Design review of a minibinder for a Spirochaetaceae Rieske domain-containing protein

The starting design was a 93-residue minibinder that laid its first helix across the strands and loops of a Rieske domain-containing protein from Spirochaetaceae. All structures and binding outcomes here were computational predictions, not measured results.

Target sequence, possibly a single domain: MGLLGKKKKPEWVRVASVDDFHRSTMVKVGKHEYALYKLDDGFFCTQNSCSHEYSPLSEGIVMGDEVFCEKHGSRFNIKSGRVVNLPATEDIKTFDVKLEGSDIFIFVPPA

Starting binder: SDREIAESLYLTFEGYALMIGQKVVRGREFKERSIRNGKQALRELRKNPKEAEKVRIKAGGKVYTVEEVINMSKEEFVKLARDMYEDYLRANQ

In silico complex, binder last:
Amino acid sequence: MGLLGKKKKPEWVRVASVDDFHRSTMVKVGKHEYALYKLDDGFFCTQNSCSHEYSPLSEGIVMGDEVFCEKHGSRFNIKSGRVVNLPATEDIKTFDVKLEGSDIFIFVPPA
Amino acid sequence: SDREIAESLYLTFEGYALMIGQKVVRGREFKERSIRNGKQALRELRKNPKEAEKVRIKAGGKVYTVEEVINMSKEEFVKLARDMYEDYLRANQ
Repeated sequence: MGLLGKKKKPEWVRVASVDDFHRSTMVKVGKHEYALYKLDDGFFCTQNSCSHEYSPLSEGIVMGDEVFCEKHGSRFNIKSGRVVNLPATEDIKTFDVKLEGSDIFIFVPPA
Repeated sequence: SDREIAESLYLTFEGYALMIGQKVVRGREFKERSIRNGKQALRELRKNPKEAEKVRIKAGGKVYTVEEVINMSKEEFVKLARDMYEDYLRANQ
């Protein structure tokens, strides 16, 4: 795969504290952006870009387990990554999240 | 299919309505833009009259047509949106 891209294996990366945000925020690992969500039953993580066109999902409105991209009117299920409605047609990536104390880790290629 | 497109447009309208009904206040311009975009989704749905006539917009124990919602005043739409959001909360408890 990557000659110069040595991010072959995901690992747990600390990205935030539980106290850093209210409902959602953007976090970076290297040059990649992720959306991090605080839902009623835990923390979840997706890619930060809407699959239709670039629009940061971290700036979208969280409604239950879905994020709504107001720019284009598509929803995605935060837990499964499944696209709910047009104009987006492709699912978004999700990433595992764990907590250690108040520290939030995501399972992604390191920087 | 025509049915899948209509369902998708309904969900876009619903997203904007629930956003307004949640009272996520970003000021008058955000609210007005959201009303406009929600109605526009219904106007796109209306372009397929066979699918549009099947749509029942339910809120607060009342049922509305696509045309009725498109023609609502801003204040009427906000009330509809609040009713839809309260129904949504009940359904997800």

Along binder helix 1, S8 hydrogen-bonded to the backbone of target L86, L11 lay against target R75 and N85, and T12 hydrogen-bonded to target N85 and the G73 backbone. Binder E14 formed a salt bridge with target R75. Binder Y16, L18 and M19 together covered a hydrophobic patch of target I61, M63 and F68. Beside it, target E70 touched binder Y16, M19 and F30 and formed a salt bridge with R33 of binder helix 2. Each mutant was made from, and compared with, the best design so far, called the parent.

Mutant 1. The model suggested that E14S/G15A hindered recognition of the target. Serine could not keep the salt bridge to target R75, and alanine added a methyl where helix 1 skimmed target M63, F68 and R75. Crowding there was plausible, but the mutant could not be placed reliably and neither edit was isolated.

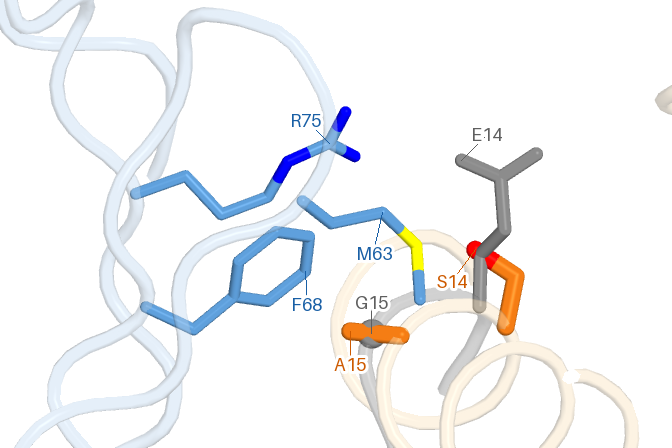
E14S and G15A near target M63, F68 and R75, with old side chains gray, new ones orange and target residues blue. These views use one predicted model apiece and draw its polar contacts as dashes; a bond that most other predictions lack is treated as absent in the text.

Mutant 2. Following S8D/L11Q/S34T, predicted affinity fell far below the parent's. On helix 1, aspartate brought a charge where S8 had bonded to the backbone of target L86, and glutamine put a polar group where L11 had rested on target R75 and N85. Either may have disrupted the fit, though the binding mode was uncertain. S34, on binder helix 2, had made no lasting contact.

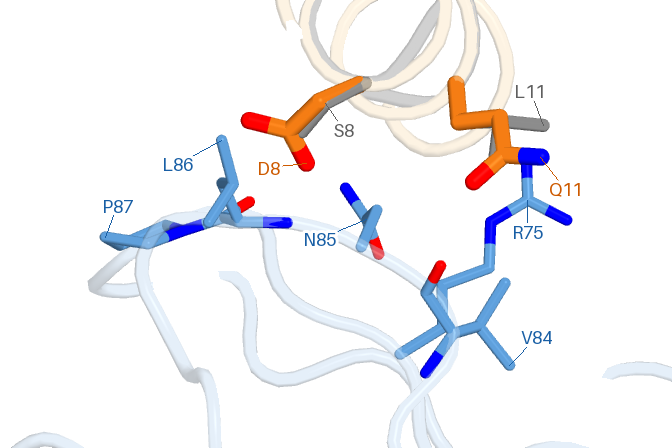
S8D and L11Q, overlaid on the parent's pose, near target R75, N85 and L86.

Mutant 3. L11V/Q22T against the parent gave a large predicted advantage to the parent. Binder Q22, late in helix 1, had only grazed target I61, V62 and M63. Valine may have been too short to replace leucine against target R75 and N85, and both new residues were beta-branched, which tends to destabilize helices. No dependable pose emerged to check either idea.

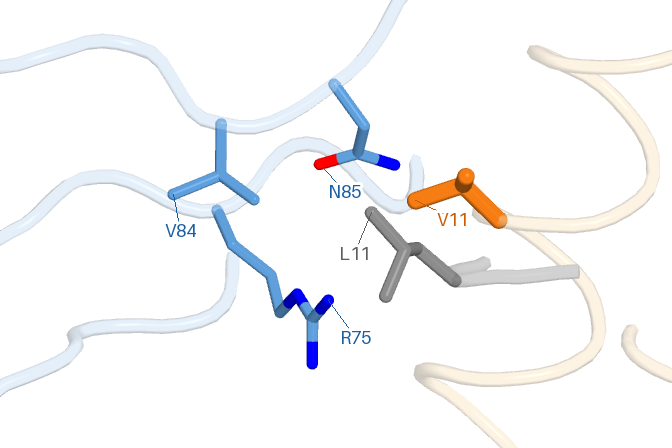
L11V beside target R75, V84 and N85.

Mutant 4. I5Y/L11H/R26Y was predicted to be affinity-reducing. On helix 1, I5 had lacked a steady partner and R26 had merely brushed target E59. That made the exchange of leucine for a polar ring beside target R75 and N85 the likeliest cause, although the mutant's placement was unresolved.

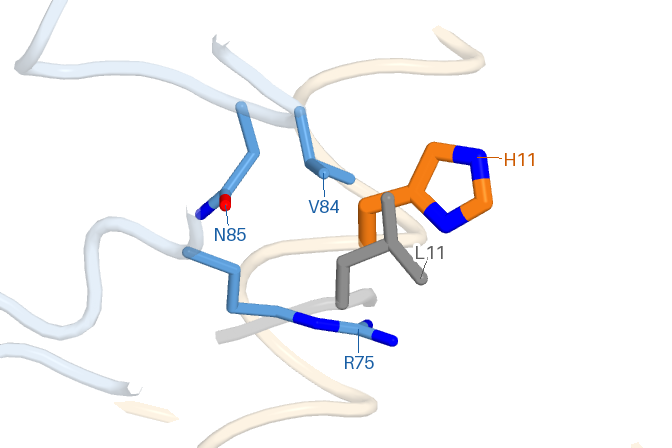
L11H beside target R75, V84 and N85.

Mutant 5. With the parent as baseline, I5L/G15D sharply lowered computed affinity, and the model found no convincing pose. Binder I5 had lain outside the interface, whereas G15 faced target M63, F68 and R75. Despite the nearby arginine, a carboxylate was probably hard to bury in this close, partly hydrophobic space.

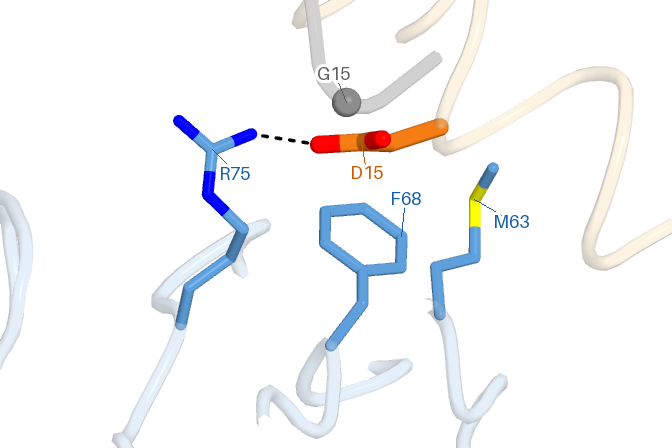
G15D facing target M63, F68 and R75.

Mutant 6. T12Y/L18W made for a much worse predicted binder, with no settled position on the target. Both edits enlarged helix 1 side chains. Tyrosine was unlikely to reproduce threonine's short-range hydrogen bonds to target G73 and N85, and tryptophan may have crowded target M63, where leucine had fitted.

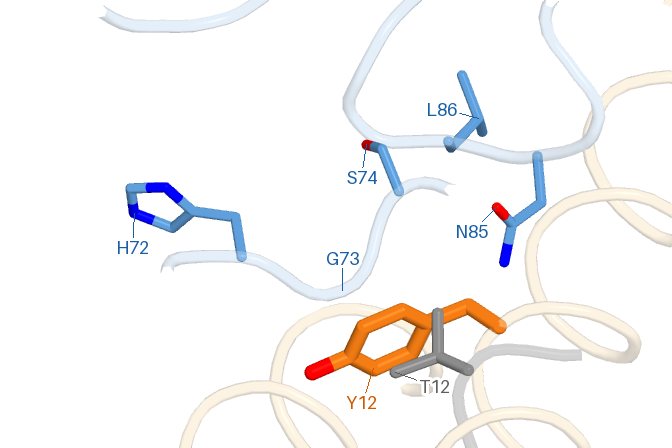
T12Y near target H72, G73, S74, N85 and L86.

Mutant 7. The model suggested that M19H/Y64F greatly enhanced recognition of the target. On helix 1, H19 kept methionine's packing against target F68 and E70 but gave up target I61, which binder Y85 now covered. Binder Y16 gained a hydrogen bond to the target G73 backbone, and binder S34 gained one to target E70. A compact polar ring may have suited this border between aromatic and acidic surfaces. Position 64, on binder strand 2, made no steady contact before or after, but could have acted through the fold. This mutant became the parent.

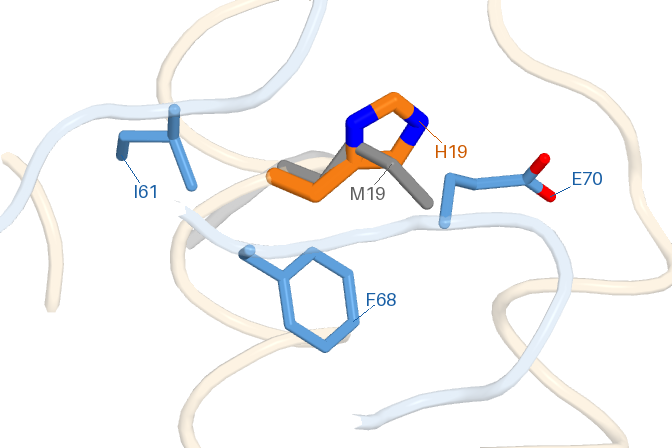
M19H near target I61, F68 and E70, with the old binder overlaid on the new pose.

Mutant 8. After L11N/R33Y/S34Y, modelled affinity decreased steeply. The edits replaced the leucine against target R75 and N85, along with the helix 2 residues that held target E70 through a salt bridge and a hydrogen bond. Bulky, neutral tyrosines were probably poorer partners for that carboxylate, but the new contacts could not be established.

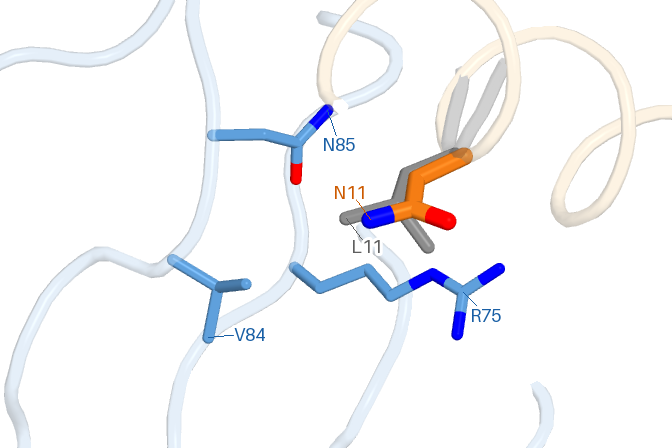
L11N, overlaid on the parent's pose, beside target R75, V84 and N85.

Mutant 9. Comparing L11I/G15F/Y85F with the parent, predicted binding strongly favored the parent. The changes at binder L11, against target R75 and N85, and at helix 5 residue Y85, against target I61, were chemically modest. A phenyl ring where glycine had sat close to target I61, F68 and R75 seemed more disruptive, though no trustworthy structure confirmed a clash.

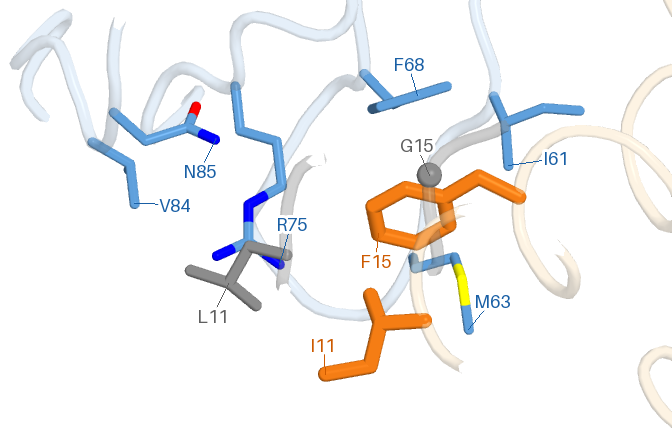
L11I and G15F among target I61, M63, F68, R75 and N85.

Mutant 10. L11Q/Q22V/S34R was computed to be strongly affinity-reducing, and its pose was ill-defined. In the parent, L11 had touched target R75 and N85, Q22 had leaned on target I61, and S34 had bonded to target E70. Arginine might seem a natural partner for that glutamate, but any benefit could have been outweighed by its bulk or by the loss of leucine packing.

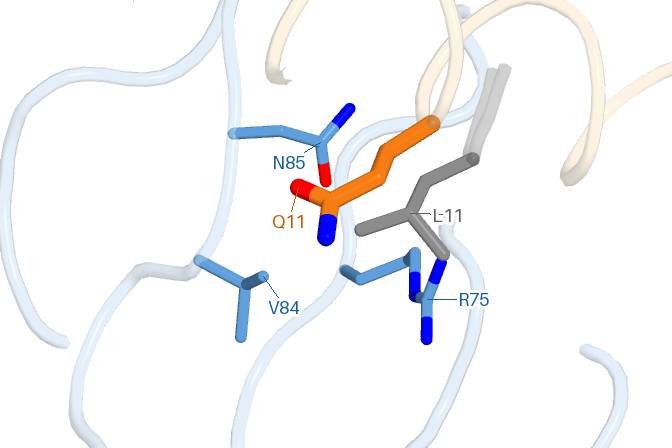
L11Q beside target R75, V84 and N85.

Mutant 11. Relative to the parent, R33P/S34G/Y85L greatly lowered predicted affinity. Both helix 2 positions let go of target E70, and binder residue 85 moved from target I61 to M63. Binder H19 gained a hydrogen bond to target E70, which apparently could not compensate. Besides removing the salt bridge and serine's hydrogen bond, adjacent proline and glycine probably weakened the helix.

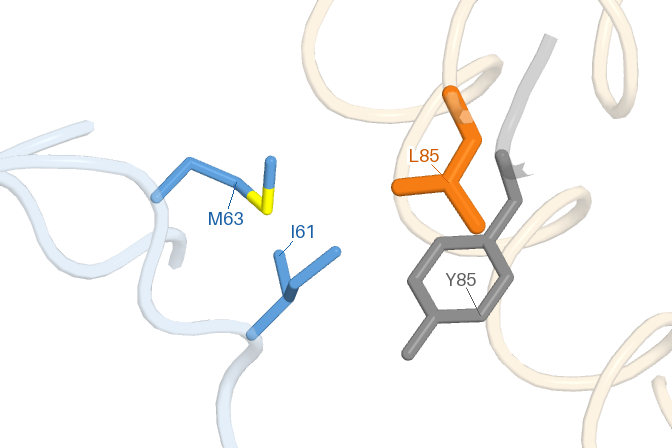
Y85L near target I61 and M63.

Mutant 12. E14K/G15L/R33H made for a worse binder in the model, and the pose shifted. Binder K14 lay on target M63 instead of pairing with target R75, L15 pressed against target I61, F68 and R75, and H33 held target E70 by a hydrogen bond in place of the salt bridge. Binder L18 reached target I61, and binder Q22 and K23 engaged target E59, but binder L11 and T12 lost their hydrogen bonds. Leucine thus fitted at position 15, perhaps only by displacing the helix.

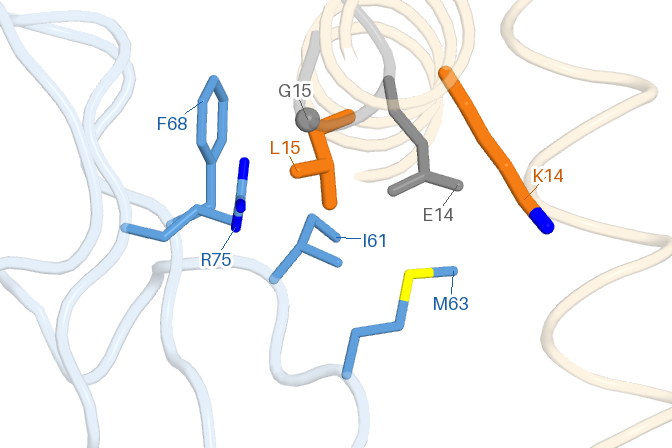
E14K and G15L near target I61, M63, F68 and R75.

Mutant 13. The model suggested that S8N/G15R/Q22F severely hindered recognition, leaving no clear docking arrangement. These helix 1 edits altered the serine bonded to target L86 and the glutamine on target I61. The strongest suspect was arginine at position 15, which would bring bulk and a like charge close to target R75.

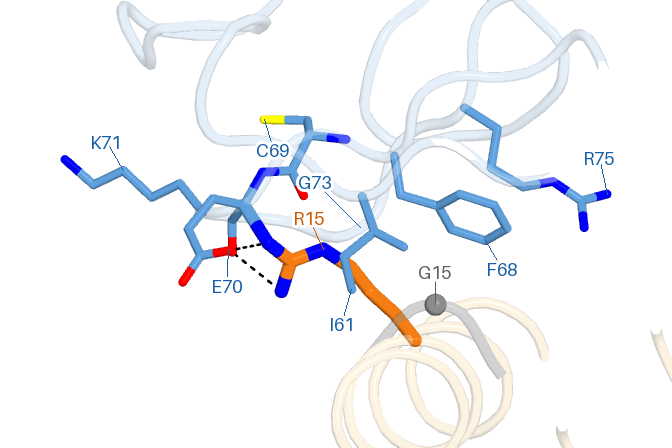
G15R among target I61, F68, E70, G73 and R75.

Mutant 14. Following S8M/L11D/Y16N, expected affinity dropped far below the parent's. On helix 1, Y16 had spanned target F68, E70 and G73 and bonded to the backbones of the latter two, a reach asparagine lacks. The hydroxyl that bonded to target L86 and the leucine on target R75 also went. Without a credible pose, these losses could not be weighed separately.

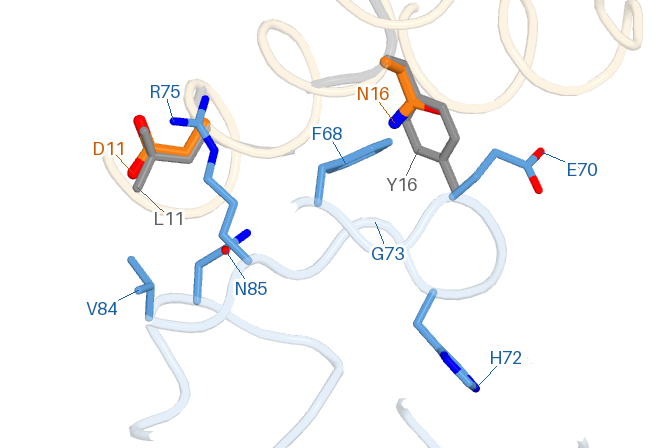
L11D and Y16N, overlaid on the parent's pose, near target F68, E70, G73, R75 and N85.

Mutant 15. R26H/Y88E versus the parent came out heavily in the parent's favor for predicted binding. R26, on helix 1, had no steady contact, but Y88, on helix 5, had rested on target M63 and bonded to the target G64 backbone. Replacing that ring with a shorter, charged side chain was the probable cause, though the mutant's contacts remained uncertain.

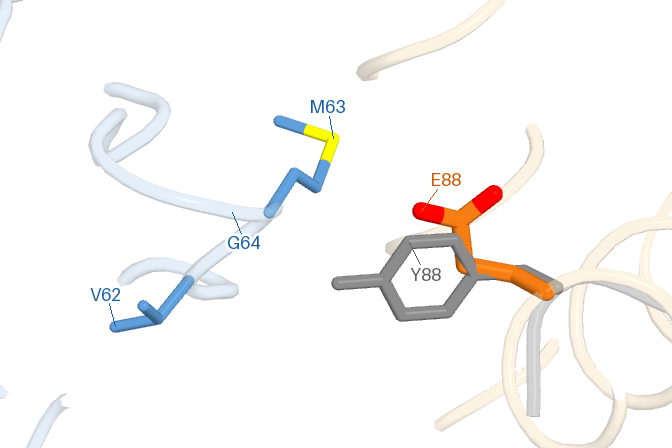
Y88E, overlaid on the parent's pose, near target V62, M63 and G64.

Mutant 16. Y10L/E14K/Q22R was predicted to be affinity-enhancing. On helix 1, R22 kept the packing on target I61 and added a hydrogen bond to the target E59 backbone, plausibly through its greater reach. Binder K14 gave up the salt bridge to target R75 and only brushed target M63, while position 10 stayed out of contact. The pose shifted: binder L11 and T12 lost their earlier hydrogen bonds, and binder S8 and T12 now bonded to target R75. The salt bridge was evidently dispensable here, and this mutant became the parent.

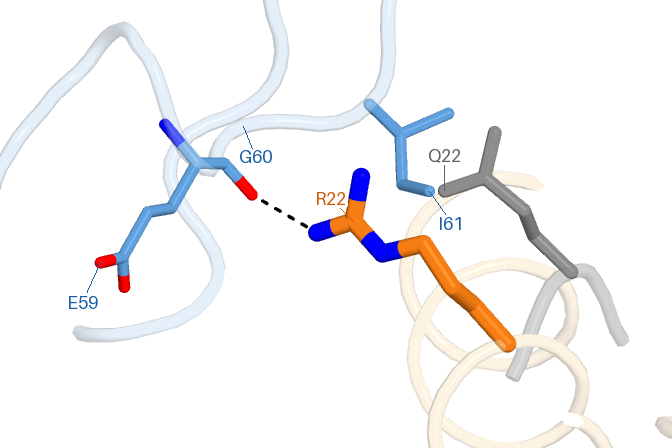
Q22R near target E59, G60 and I61.

Mutant 17. With the new parent as baseline, L11A/Y16T sharply lowered modelled affinity. Binder L11 had covered target R75, and Y16 had lain across target F68, E70 and G73, bonding to the G73 backbone. The smaller replacements probably left too little surface to seat helix 1, consistent with the model's failure to place the binder firmly.

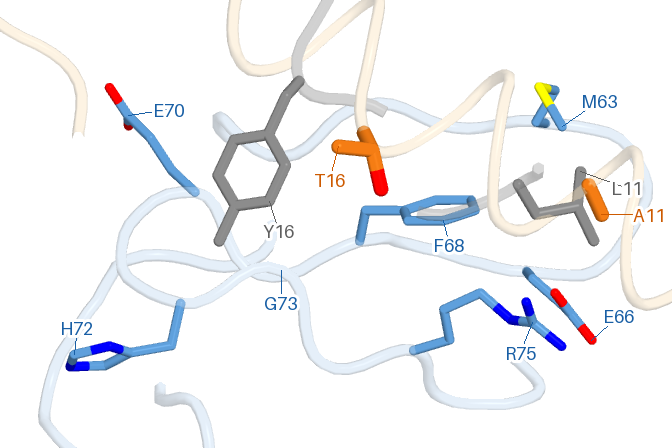
L11A and Y16T near target F68, E70, G73 and R75.

Mutant 18. K14R/E29K/N37R made for a better predicted binder. Binder R14 settled against target M63, which lysine had only grazed. On helix 2, R37 reached the backbone of target K71 with a hydrogen bond, where asparagine had found no partner. Binder loop residue 29 stayed clear of the target, and binder N92 lost a hydrogen bond to target R23. Either arginine, or the added positive charge around target E70, may have helped. All three edits were carried forward.

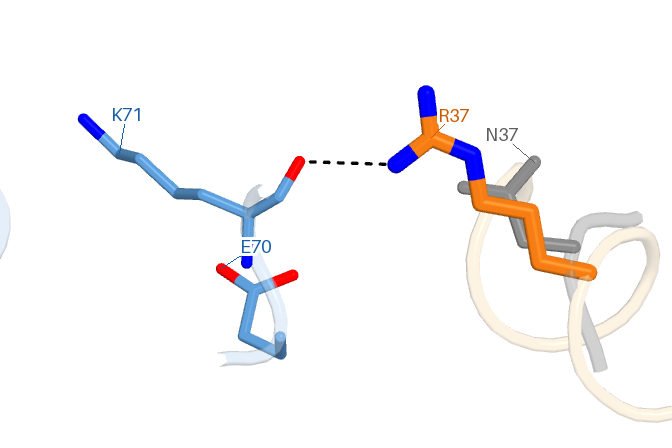
N37R near target E70 and K71.

Mutant 19. The model suggested that S34D/N92L greatly hindered recognition of the target. On helix 2, S34 had lightly touched target E70, so aspartate may have introduced repulsion. On helix 5, leucine replaced a polar amide lying against target R23. No reliable pose distinguished these explanations, and the parent was kept.

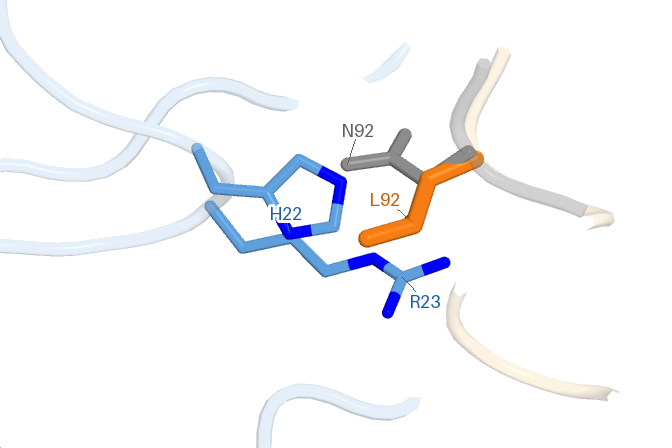
N92L, overlaid on the parent's pose, near target H22 and R23.

The best design overall was mutant 18, carrying Y10L/E14R/M19H/Q22R/E29K/N37R/Y64F relative to the start. It was predicted to bind far better than the starting design, and its interface was modelled with confidence.

Final binder: SDREIAESLLLTFRGYALHIGRKVVRGRKFKERSIRRGKQALRELRKNPKEAEKVRIKAGGKVFTVEEVINMSKEEFVKLARDMYEDYLRANQ

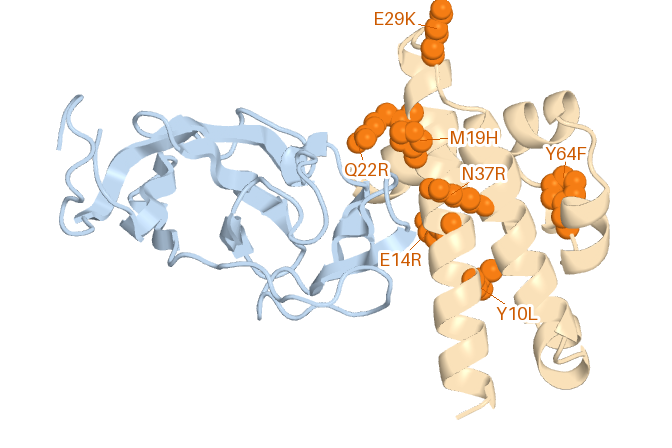
The whole final complex, with the target pale blue, the binder pale orange and side chains that differ from the start as orange spheres.

For this target, the predictions favored a helix lying close across target I61, M63, F68 and R75. In the final binder, the long aromatic Y16 covered target F68 and bonded to the backbones of target E70 and G73. Hydrophobic L18 covered target I61 and M63, while L11 and the small, polar S8 held target R75. From helix 5, the aromatic Y88 lay against target R23, I61 and V62, with binder N92 also on target R23.

Around that core, the predictions favored polar and basic side chains: binder H19 and R33 at target E70, R14 on target M63, and the long R22 and R37 reaching the backbones of target E59 and K71, respectively. An acidic partner for target R75 did not appear necessary.

The predictions argued against replacing binder G15 or L11, even conservatively, shrinking Y16, removing R33, enlarging T12 and L18 together, or placing acids at binder positions 34 and 88. Every mutant combined edits, so these preferences remain inferences, best supported at L11 and G15, where many different replacements all accompanied weaker predicted binding.